Client: The target is DNA polymerase-3 subunit epsilon from Heliobacteriaceae. Its site mixes greasy side chains with polar loops and charged groups, so how does a nanobody cover the former without burying the latter unpaired?

Target: MDFVAIDFETANSYRNSACAVGITIVKNGQIEASHAWLIRPPKLYFQFTFIHGITIDDVRHQPTFGDLWPTLLPYLQGQILAAHNVSFDKSVLAATLAYYQLPPLAASWLCTVELSRKAWPDLHNHKLNTVAEYLGVNLNHHEARSDSIAAAQIVLHAGRQSKSITIQDIIAKHDLTRYLMNYPEIS

Starting nanobody: QVQLVESGGGLVQAGGSLRLSCAASGSLDDYYLIGWYRQAPGKQRELVAVITHDGSLYYADSVEGRSTISSDNAKNTVYLQLSSLKPEDTAVYYCNAVPFDGLDPEEPAEYWGQGTQVTVSS

The two are predicted to dock like this:
């Protein structure tokens, strides 16, 4: 079971405003590594500091997403990407790549919100903190590395519970083929 | 498109309480964040309270201990309960939401209601 969980934090409501990214790399059903980077967004306009604690001063001298992409691409290329609500992270990735005139990333996405709804339907809701608490996963709220670890753990727990060996097994056993086909490739 | 409809504003005496409602289109699970801002005459719009996608609650310092944000997923509604109201709380209160699905990268992916007036008399 191989995949990469990804989480973005955004400075403002523009989708190209990524100011942090976290990734968690899973190989052979185990977390191999986890990384996080701060990112200088296109505009130093921050609406969401109260959520994630990231300020203009934190990112003023950081690389842009365009600068970071050669470091990120080797981790993501050819991988299945997992995110807690794929629509958000997929749109952020697509928008920031487009802003820096970078080629789209061809990737398959697994939504951990939809997976957790199928795996644990009796939970009150399927927000990241609710699912993480249920699974006994530590979560440092709105920290991109920690959030990516939690998304990876959701996939791993669902895989163990369903006795799945591959991501394709998880998709099949949780009836997620419809949702995966409804997500176009990232351009 | 996201639609947000506020209600529950009005005139209240200092020390009183008020509950604001924001009815959102679609499921509340479709939002990265949803919550409340306010704008007093001649001031900038400021945060009041927000529920984020991971379930965290955020309150501005000016209302901490005097406000509660909550949601009813069955009604797709977010509530702001204000208590121990002060004349300084007089403002137009706006519902704000950022959905997960941002279709146009050239536009901000955020939506605002029309606002509801809260007036606190001494």
């Amino acid at each position: 079971m191989d995949f990469v969980a990804i989480d973005f934090e955004t400075a403002n409501s523009y989708r190209n405003s990524a100011c942090a990214v976290g990734i968690t790399i899973v190989k052979n059903g185990q977390i191999e590594a986890s990384h996080a980077w701060l990112i200088r967004p296109p505009k130093l306009y921050f609406q969401f500091t109260f959520i994630h604690g990231i300020t203009i001063d934190d990112v003023r001298h950081q690389p842009t997403f365009g600068d970071l992409w050669p470091t990120l691409l080797p981790y993501l290329q050819g991988q299945i990407l997992a995110a807690h609500n794929v629509s958000f992270d997929k749109s952020v990735l697509a928008a920031t790549l487009a802003y820096y005139q970078l080629p789209p990333l061809a990737a398959s996405w697994l939504c951990t919100v939809e997976l957790s709804r199928k795996a644990w339907p009796d939970l009150h809701n399927h927000k990241l903190n609710t699912v993480a608490e249920y699974l006994g996963v530590n979560l440092n709220h709105h920290e991109a590395r920690s959030d990516s670890i939690a998304a990876a753990q959701i996939v791993l727990h669902a895989g163990r519970q369903s006795k799945s060996i591959t991501i394709q097994d998880i998709i099949a056993k949780h009836d997620l083929t419809r949702y995966l086909m409804n997500y176009p490739e990232i351009s | 498109q996201v639609q947000l409809v506020e209600s529950g504003g009005g005139l209240v005496q200092a020390g009183g309480s008020l509950r604001l409602s924001c009815a959102a289109s679609g499921s509340l699970d479709d939002y990265y964040l949803i919550g409340w801002y306010r704008q007093a005459p001649g001031k900038q719009r400021e945060l009041v309270a927000v529920i984020t996608h991971d379930g965290s609650l955020y309150y501005a310092d000016s209302v901490e201990g005097r406000s509660t944000i909550s949601s009813d997923n069955a009604k797709n509604t977010v509530y702001l309960q204000l208590s121990s109201l002060k004349p300084e709380d007089t403002a137009v209160y706006y519902c704000n939401a950022v959905p997960f699905d941002g279709l146009d990268p050239e536009e901000p992916a955020e939506y605002w209601g029309q606002g509801t007036q809260v007036t606190v008399s001494s």

Consultant: We can take that one swap at a time, numbering each chain sequentially rather than by an antibody scheme. All structures here, and all verdicts on whether binding rises, falls or holds, are computed, not measured.

Client: Round one is V50→I in the nanobody's CDR2, where valine rests against target F50.

Consultant: It scores below the start, which remains the running best. Isoleucine still meets target F50, but binder D54 stops nestling against target H142. The extra carbon may nudge the loop out of position.

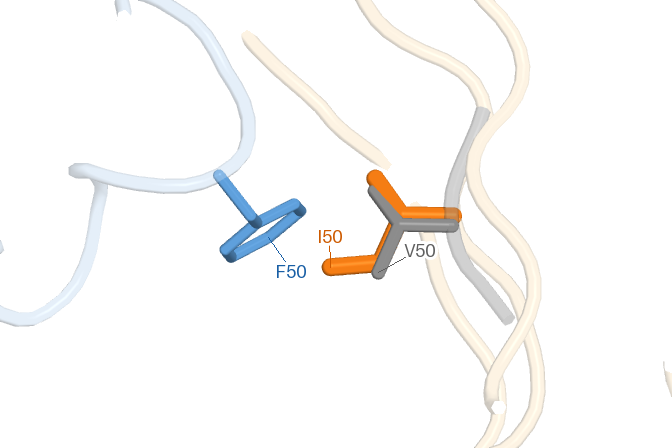
V50→I beside target F50, with the old side chain gray, the new one orange and target residues blue. Here and below, any dashes link polar atoms that lie close in one sampled model; the text goes by what most predictions agree on, which may be fewer bonds.

Client: What about E107→W + A109→Y in CDR3? E107 grazes target Y14, and A109 shares a backbone hydrogen bond with target S13.

Consultant: Predicted affinity is lower, so both are dropped. Tyrosine keeps that bond and reaches target R15, while tryptophan only skims target S13 and Y14. These contacts don't explain the loss.

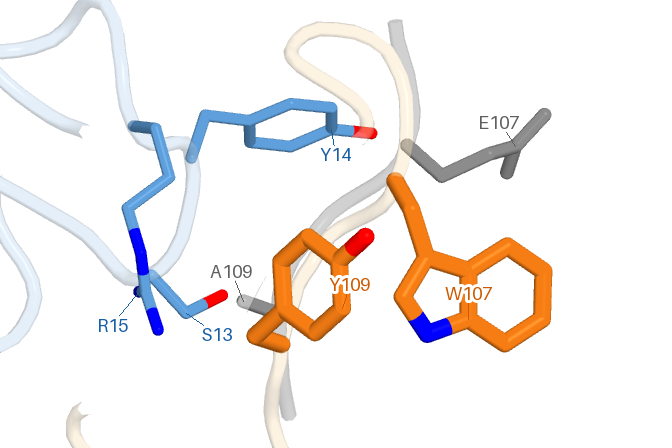
E107→W + A109→Y near target S13, Y14 and R15.

Client: And G102→A? This CDR3 glycine hardly reaches target R15 and S91.

Consultant: That is expected to enhance affinity, and it becomes the running best. Alanine lies against target R15. Its methyl probably fills a small gap and may also steady the loop.

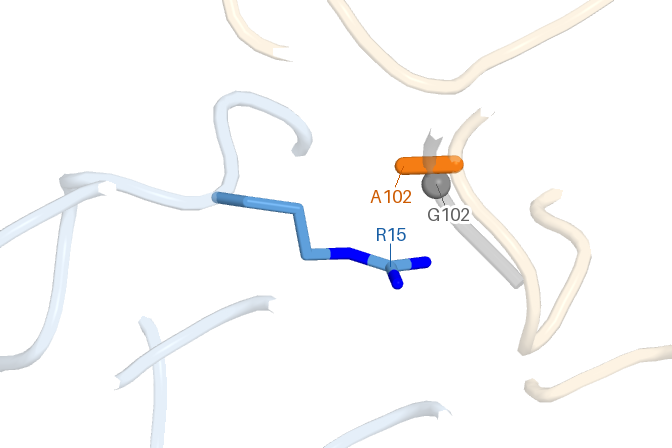
G102→A beside target R15.

Client: Next is Y58→F in CDR2, whose ring lies on target F50 and I51.

Consultant: It scores level with the running best and is not adopted. Phenylalanine keeps both contacts and adds target H142, to which binder S56 now hydrogen-bonds. The hydroxyl seems dispensable.

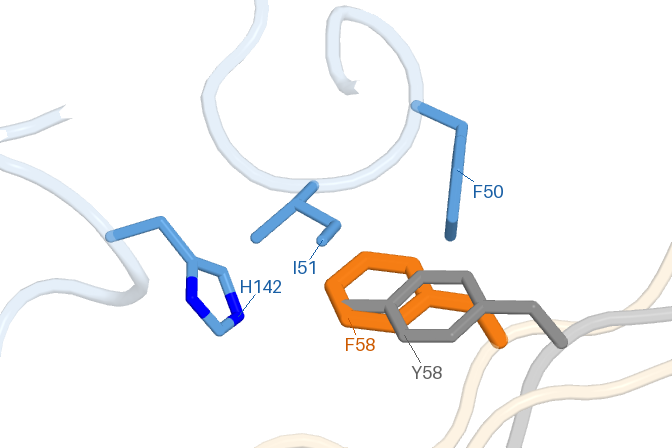
Y58→F with target F50, I51 and H142.

Client: How does F100→L fare? This CDR3 residue touches target N85 and F88, and its backbone hydrogen-bonds to target R15.

Consultant: It is predicted to be tolerated, without gain, so F100 stays. Leucine preserves all those interactions, suggesting that a nonpolar side chain need not be aromatic here.

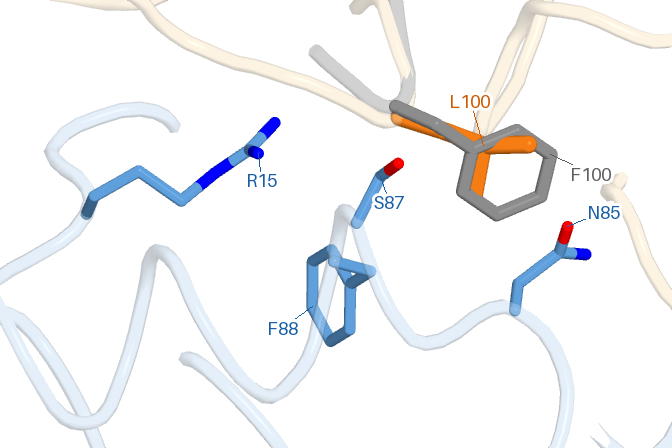
F100→L among target R15, N85 and F88.

Client: Then V98→T + D101→P, both in CDR3. V98 brushes target S13, R15 and F48; D101 brushes target R15 and S87.

Consultant: The pair scores far below the running best and is discarded. Threonine has no stable contact. Proline meets target R15, F88 and S91, and binder A109 settles against target S13, but target R15 loses its hydrogen bonds to the backbone of binder P99 and F100, plus its contact with binder A102. Proline may distort the loop, though neither swap is isolated.

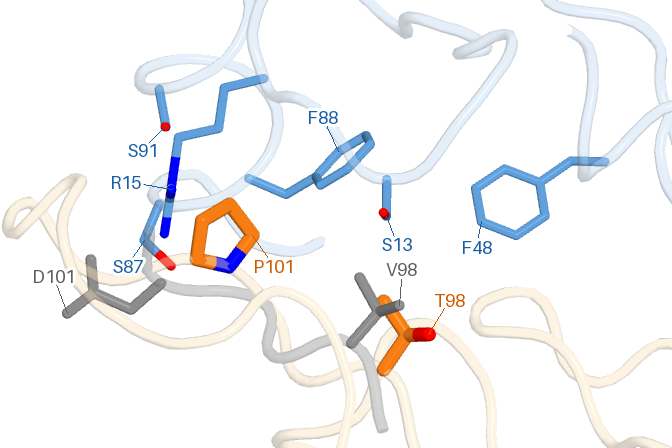
V98→T + D101→P near target S13, R15, F48 and F88.

Client: What of P99→G + D101→N? P99's backbone hydrogen-bonds to target R15, and D101 again has only glancing contacts.

Consultant: They are expected to reduce affinity and are left behind. Glycine keeps the bond, and asparagine stays peripheral. Binder Y32 and V98 gain contact with target F48, and V98 with target S13, but binder A102 leaves target R15 and binder E110 slips off target S13. A looser loop could be responsible.

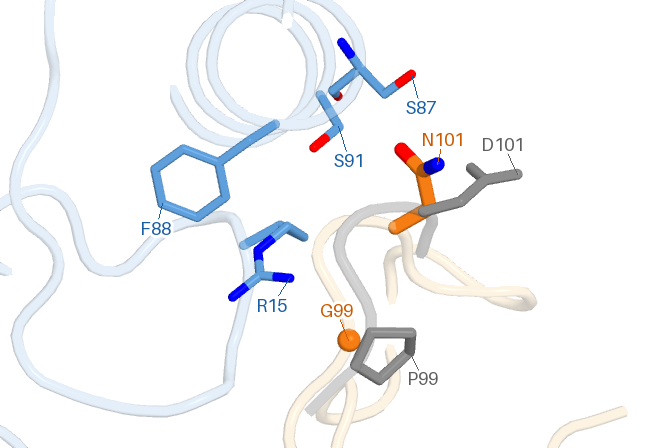
P99→G + D101→N near target R15, S87 and S91.

Client: Now Y32→M + P99→Y. Y32, in CDR1, leans on target F88, while P99 has its bond to target R15.

Consultant: Predicted affinity is much lower, so the running best stands. Methionine touches target F48 and F88, tyrosine keeps the backbone bond, and binder V98 reaches target F48, while binder D54 loses its close fit against target H142. That hardly explains so large a drop, and either swap could be the cause.

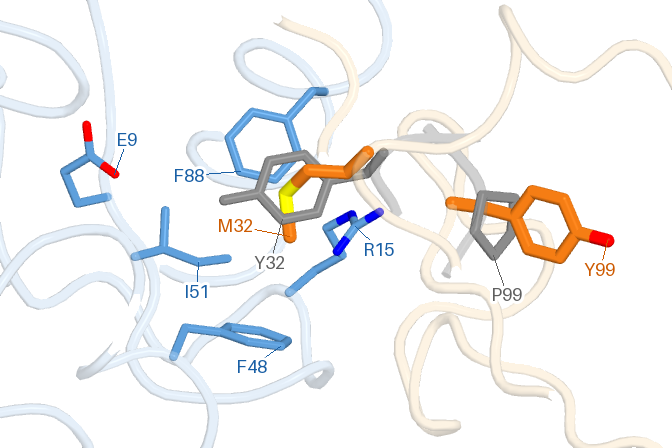
Y32→M + P99→Y near target R15, F48 and F88.

Client: And P108→Q, where the CDR3 proline sits against target Y14?

Consultant: That is predicted to be damaging, and proline stays. Glutamine retains target Y14 and adds contact and a hydrogen bond with target S13. Perhaps these cannot repay the loss of proline's rigidity.

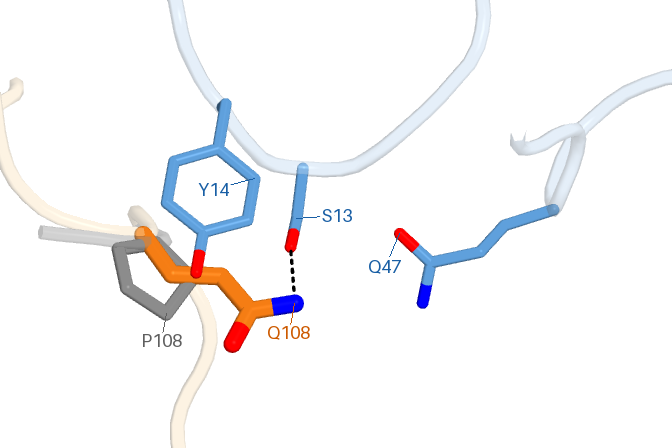
P108→Q beside target S13 and Y14.

Client: Consider D54→E + D101→G. D54, in CDR2, fits against and hydrogen-bonds to target H141 and H142, and its backbone bonds to target N129. D101 skims target R15 and S87.

Consultant: This scores below the running best and is set aside. Glutamate hydrogen-bonds to target N129 and H142, and glycine's backbone to target R15. However, the longer acid leaves target H141 and approaches target D7, E9 and D147. Charge repulsion is plausible, though the glycine may contribute.

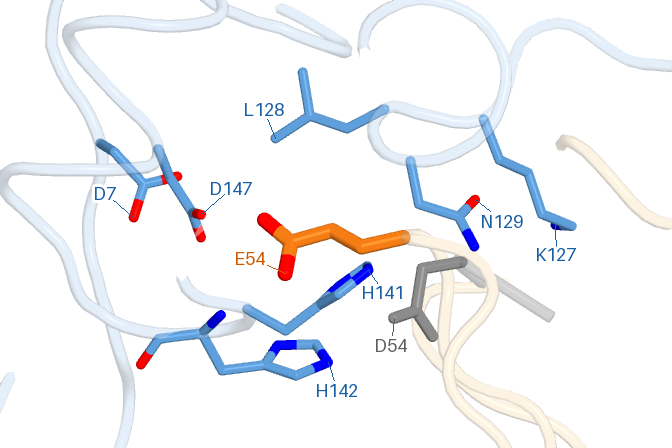
D54→E near target D7, N129, H141, H142 and D147.

Client: What happens with L33→G? This CDR1 leucine presses against target F48.

Consultant: It is expected to reduce affinity sharply and is rejected. The complex can no longer be placed reliably, so there are no new contacts to read. Removing the side chain probably costs a hydrophobic anchor and may loosen CDR1.

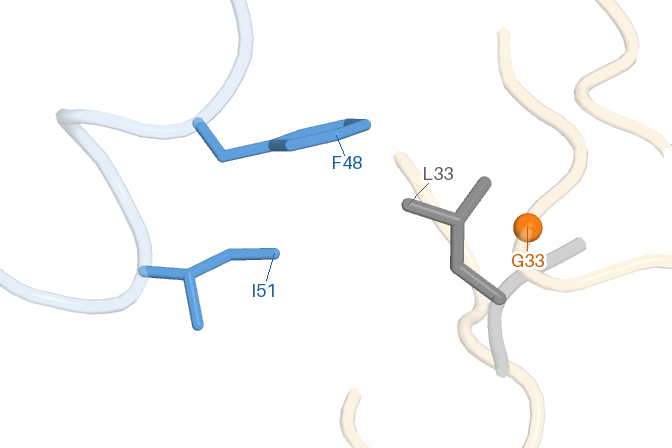
L33→G by target F48 and I51.

Client: Take A102→L, replacing the alanine that contacts target R15.

Consultant: Predicted affinity is about unchanged, so alanine remains. Leucine keeps target R15 and adds target S91. Apparently there is room for more, but a methyl already supplies the benefit.

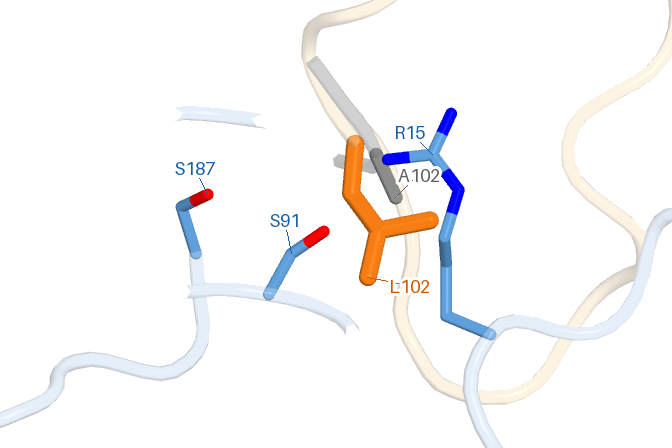
A102→L with target R15 and S91.

Client: How about T52→I in CDR2, where threonine touches target I51?

Consultant: It scores above the running best and takes its place, joining A102. Isoleucine contacts both target F50 and I51. Trading a hydroxyl for more hydrocarbon likely suits this greasy patch.

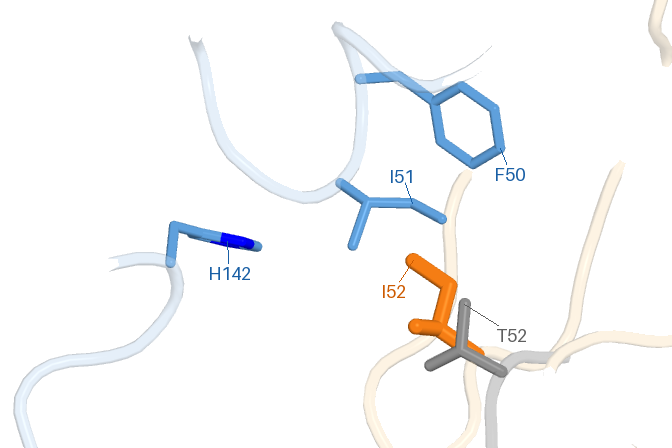
T52→I with target F50 and I51.

Client: With I52 present, what does Y58→F do? The tyrosine now rests only on target F50.

Consultant: It is predicted to be neutral and is not carried forward. Phenylalanine holds the same contact, again suggesting that the ring does the work.

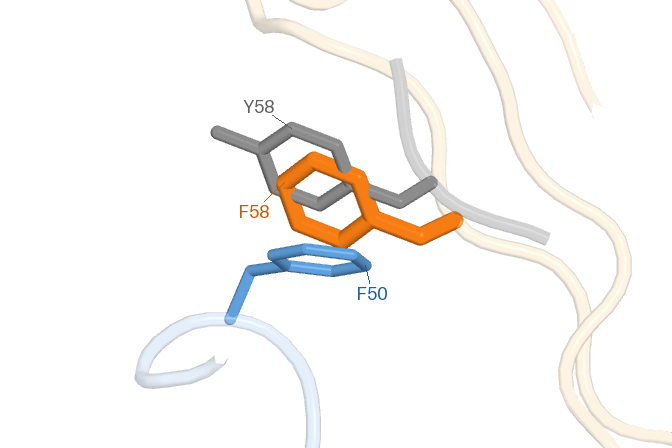
Y58→F beside target F50.

Client: Next, L103→Y + P105→F in CDR3. L103 has no lasting target contact, and P105 just grazes target Y14 and A95.

Consultant: The pair is predicted to be advantageous, giving a new running best. Phenylalanine covers target A94, A95 and I186, while tyrosine remains unengaged. In CDR2, binder H53 gains a backbone hydrogen bond to target K127 and contact with target H142, and binder D54 sits against target H141. The added nonpolar coverage is a likely reason, but neither swap can be credited alone.

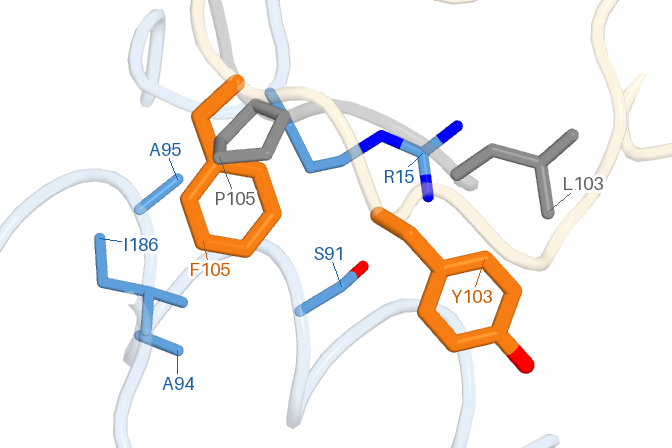
L103→Y + P105→F near target A94, A95 and I186.

Client: And E107→R, at the position that skims target Y14?

Consultant: The two score about alike, so glutamate stays. Arginine is equally marginal against target Y14, which probably explains why reversing the charge matters so little.

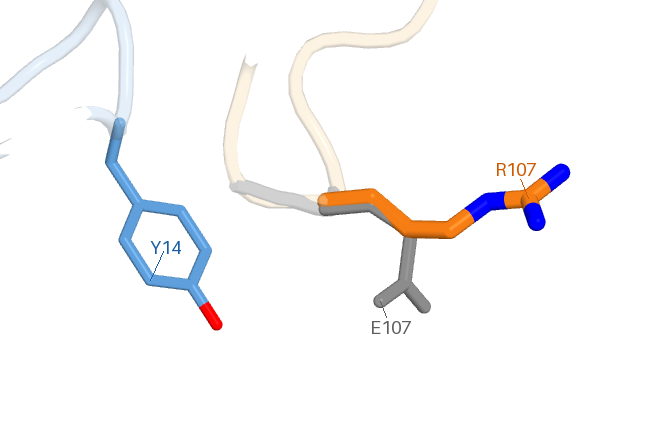
E107→R near target Y14.

Client: What about F100→L in this background? F100 still touches target N85 and F88 and bonds through its backbone to target R15.

Consultant: Predicted affinity holds steady, and F100 is retained. Leucine keeps those interactions and adds a backbone hydrogen bond with target F88, while binder H53 loses contact with target H142. Either nonpolar side chain seems to serve.

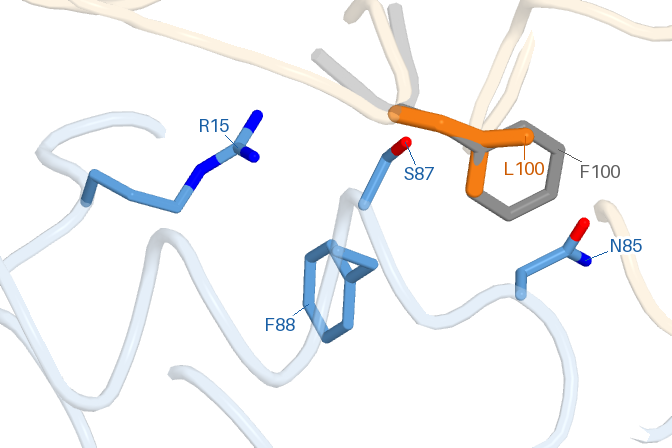
F100→L with target R15, N85 and F88.

Client: Which design is best overall?

Consultant: The one carrying T52→I + G102→A + L103→Y + P105→F. It scores far above the start, with a confidently predicted interface.

Final nanobody: QVQLVESGGGLVQAGGSLRLSCAASGSLDDYYLIGWYRQAPGKQRELVAVIIHDGSLYYADSVEGRSTISSDNAKNTVYLQLSSLKPEDTAVYYCNAVPFDAYDFEEPAEYWGQGTQVTVSS

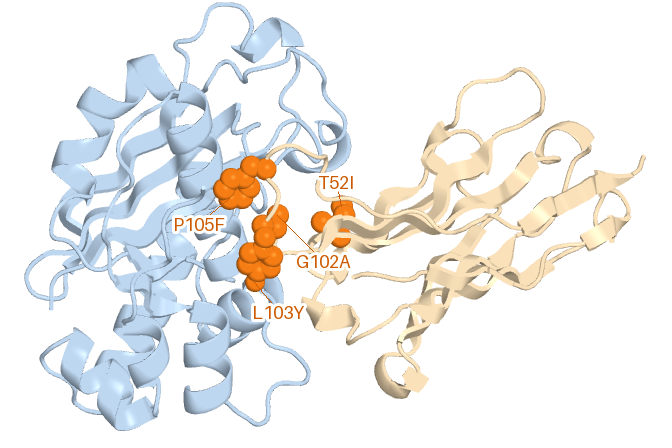
The final complex, with the target pale blue, the binder pale orange and side chains that differ from the start as orange spheres.

Client: So what does this target want from a binder?

Consultant: The predictions favor nonpolar coverage: binder L33 on target F48, binder L47, V50, I52 and Y58 around target F50, and binder Y32 and F100 on target F88. Binder position 58 accepts either tyrosine or phenylalanine, and 100 accepts leucine. Alanine suffices at 102 against target R15, and F105, introduced together with Y103, covers target A94, A95 and I186.

On the polar side, they favor keeping the backbone bonds from binder P99 and F100 to target R15 and from binder A109 to target S13, with the short acid D54 beside target H141 and H142. They argue against stripping binder L33, enlarging V50 to isoleucine or trading P108 for glutamine. Paired swaps also counsel caution about replacing binder Y32, P99 or D101, adding bulky rings at 107 and 109 together, or extending an acid toward the target's acidic cluster.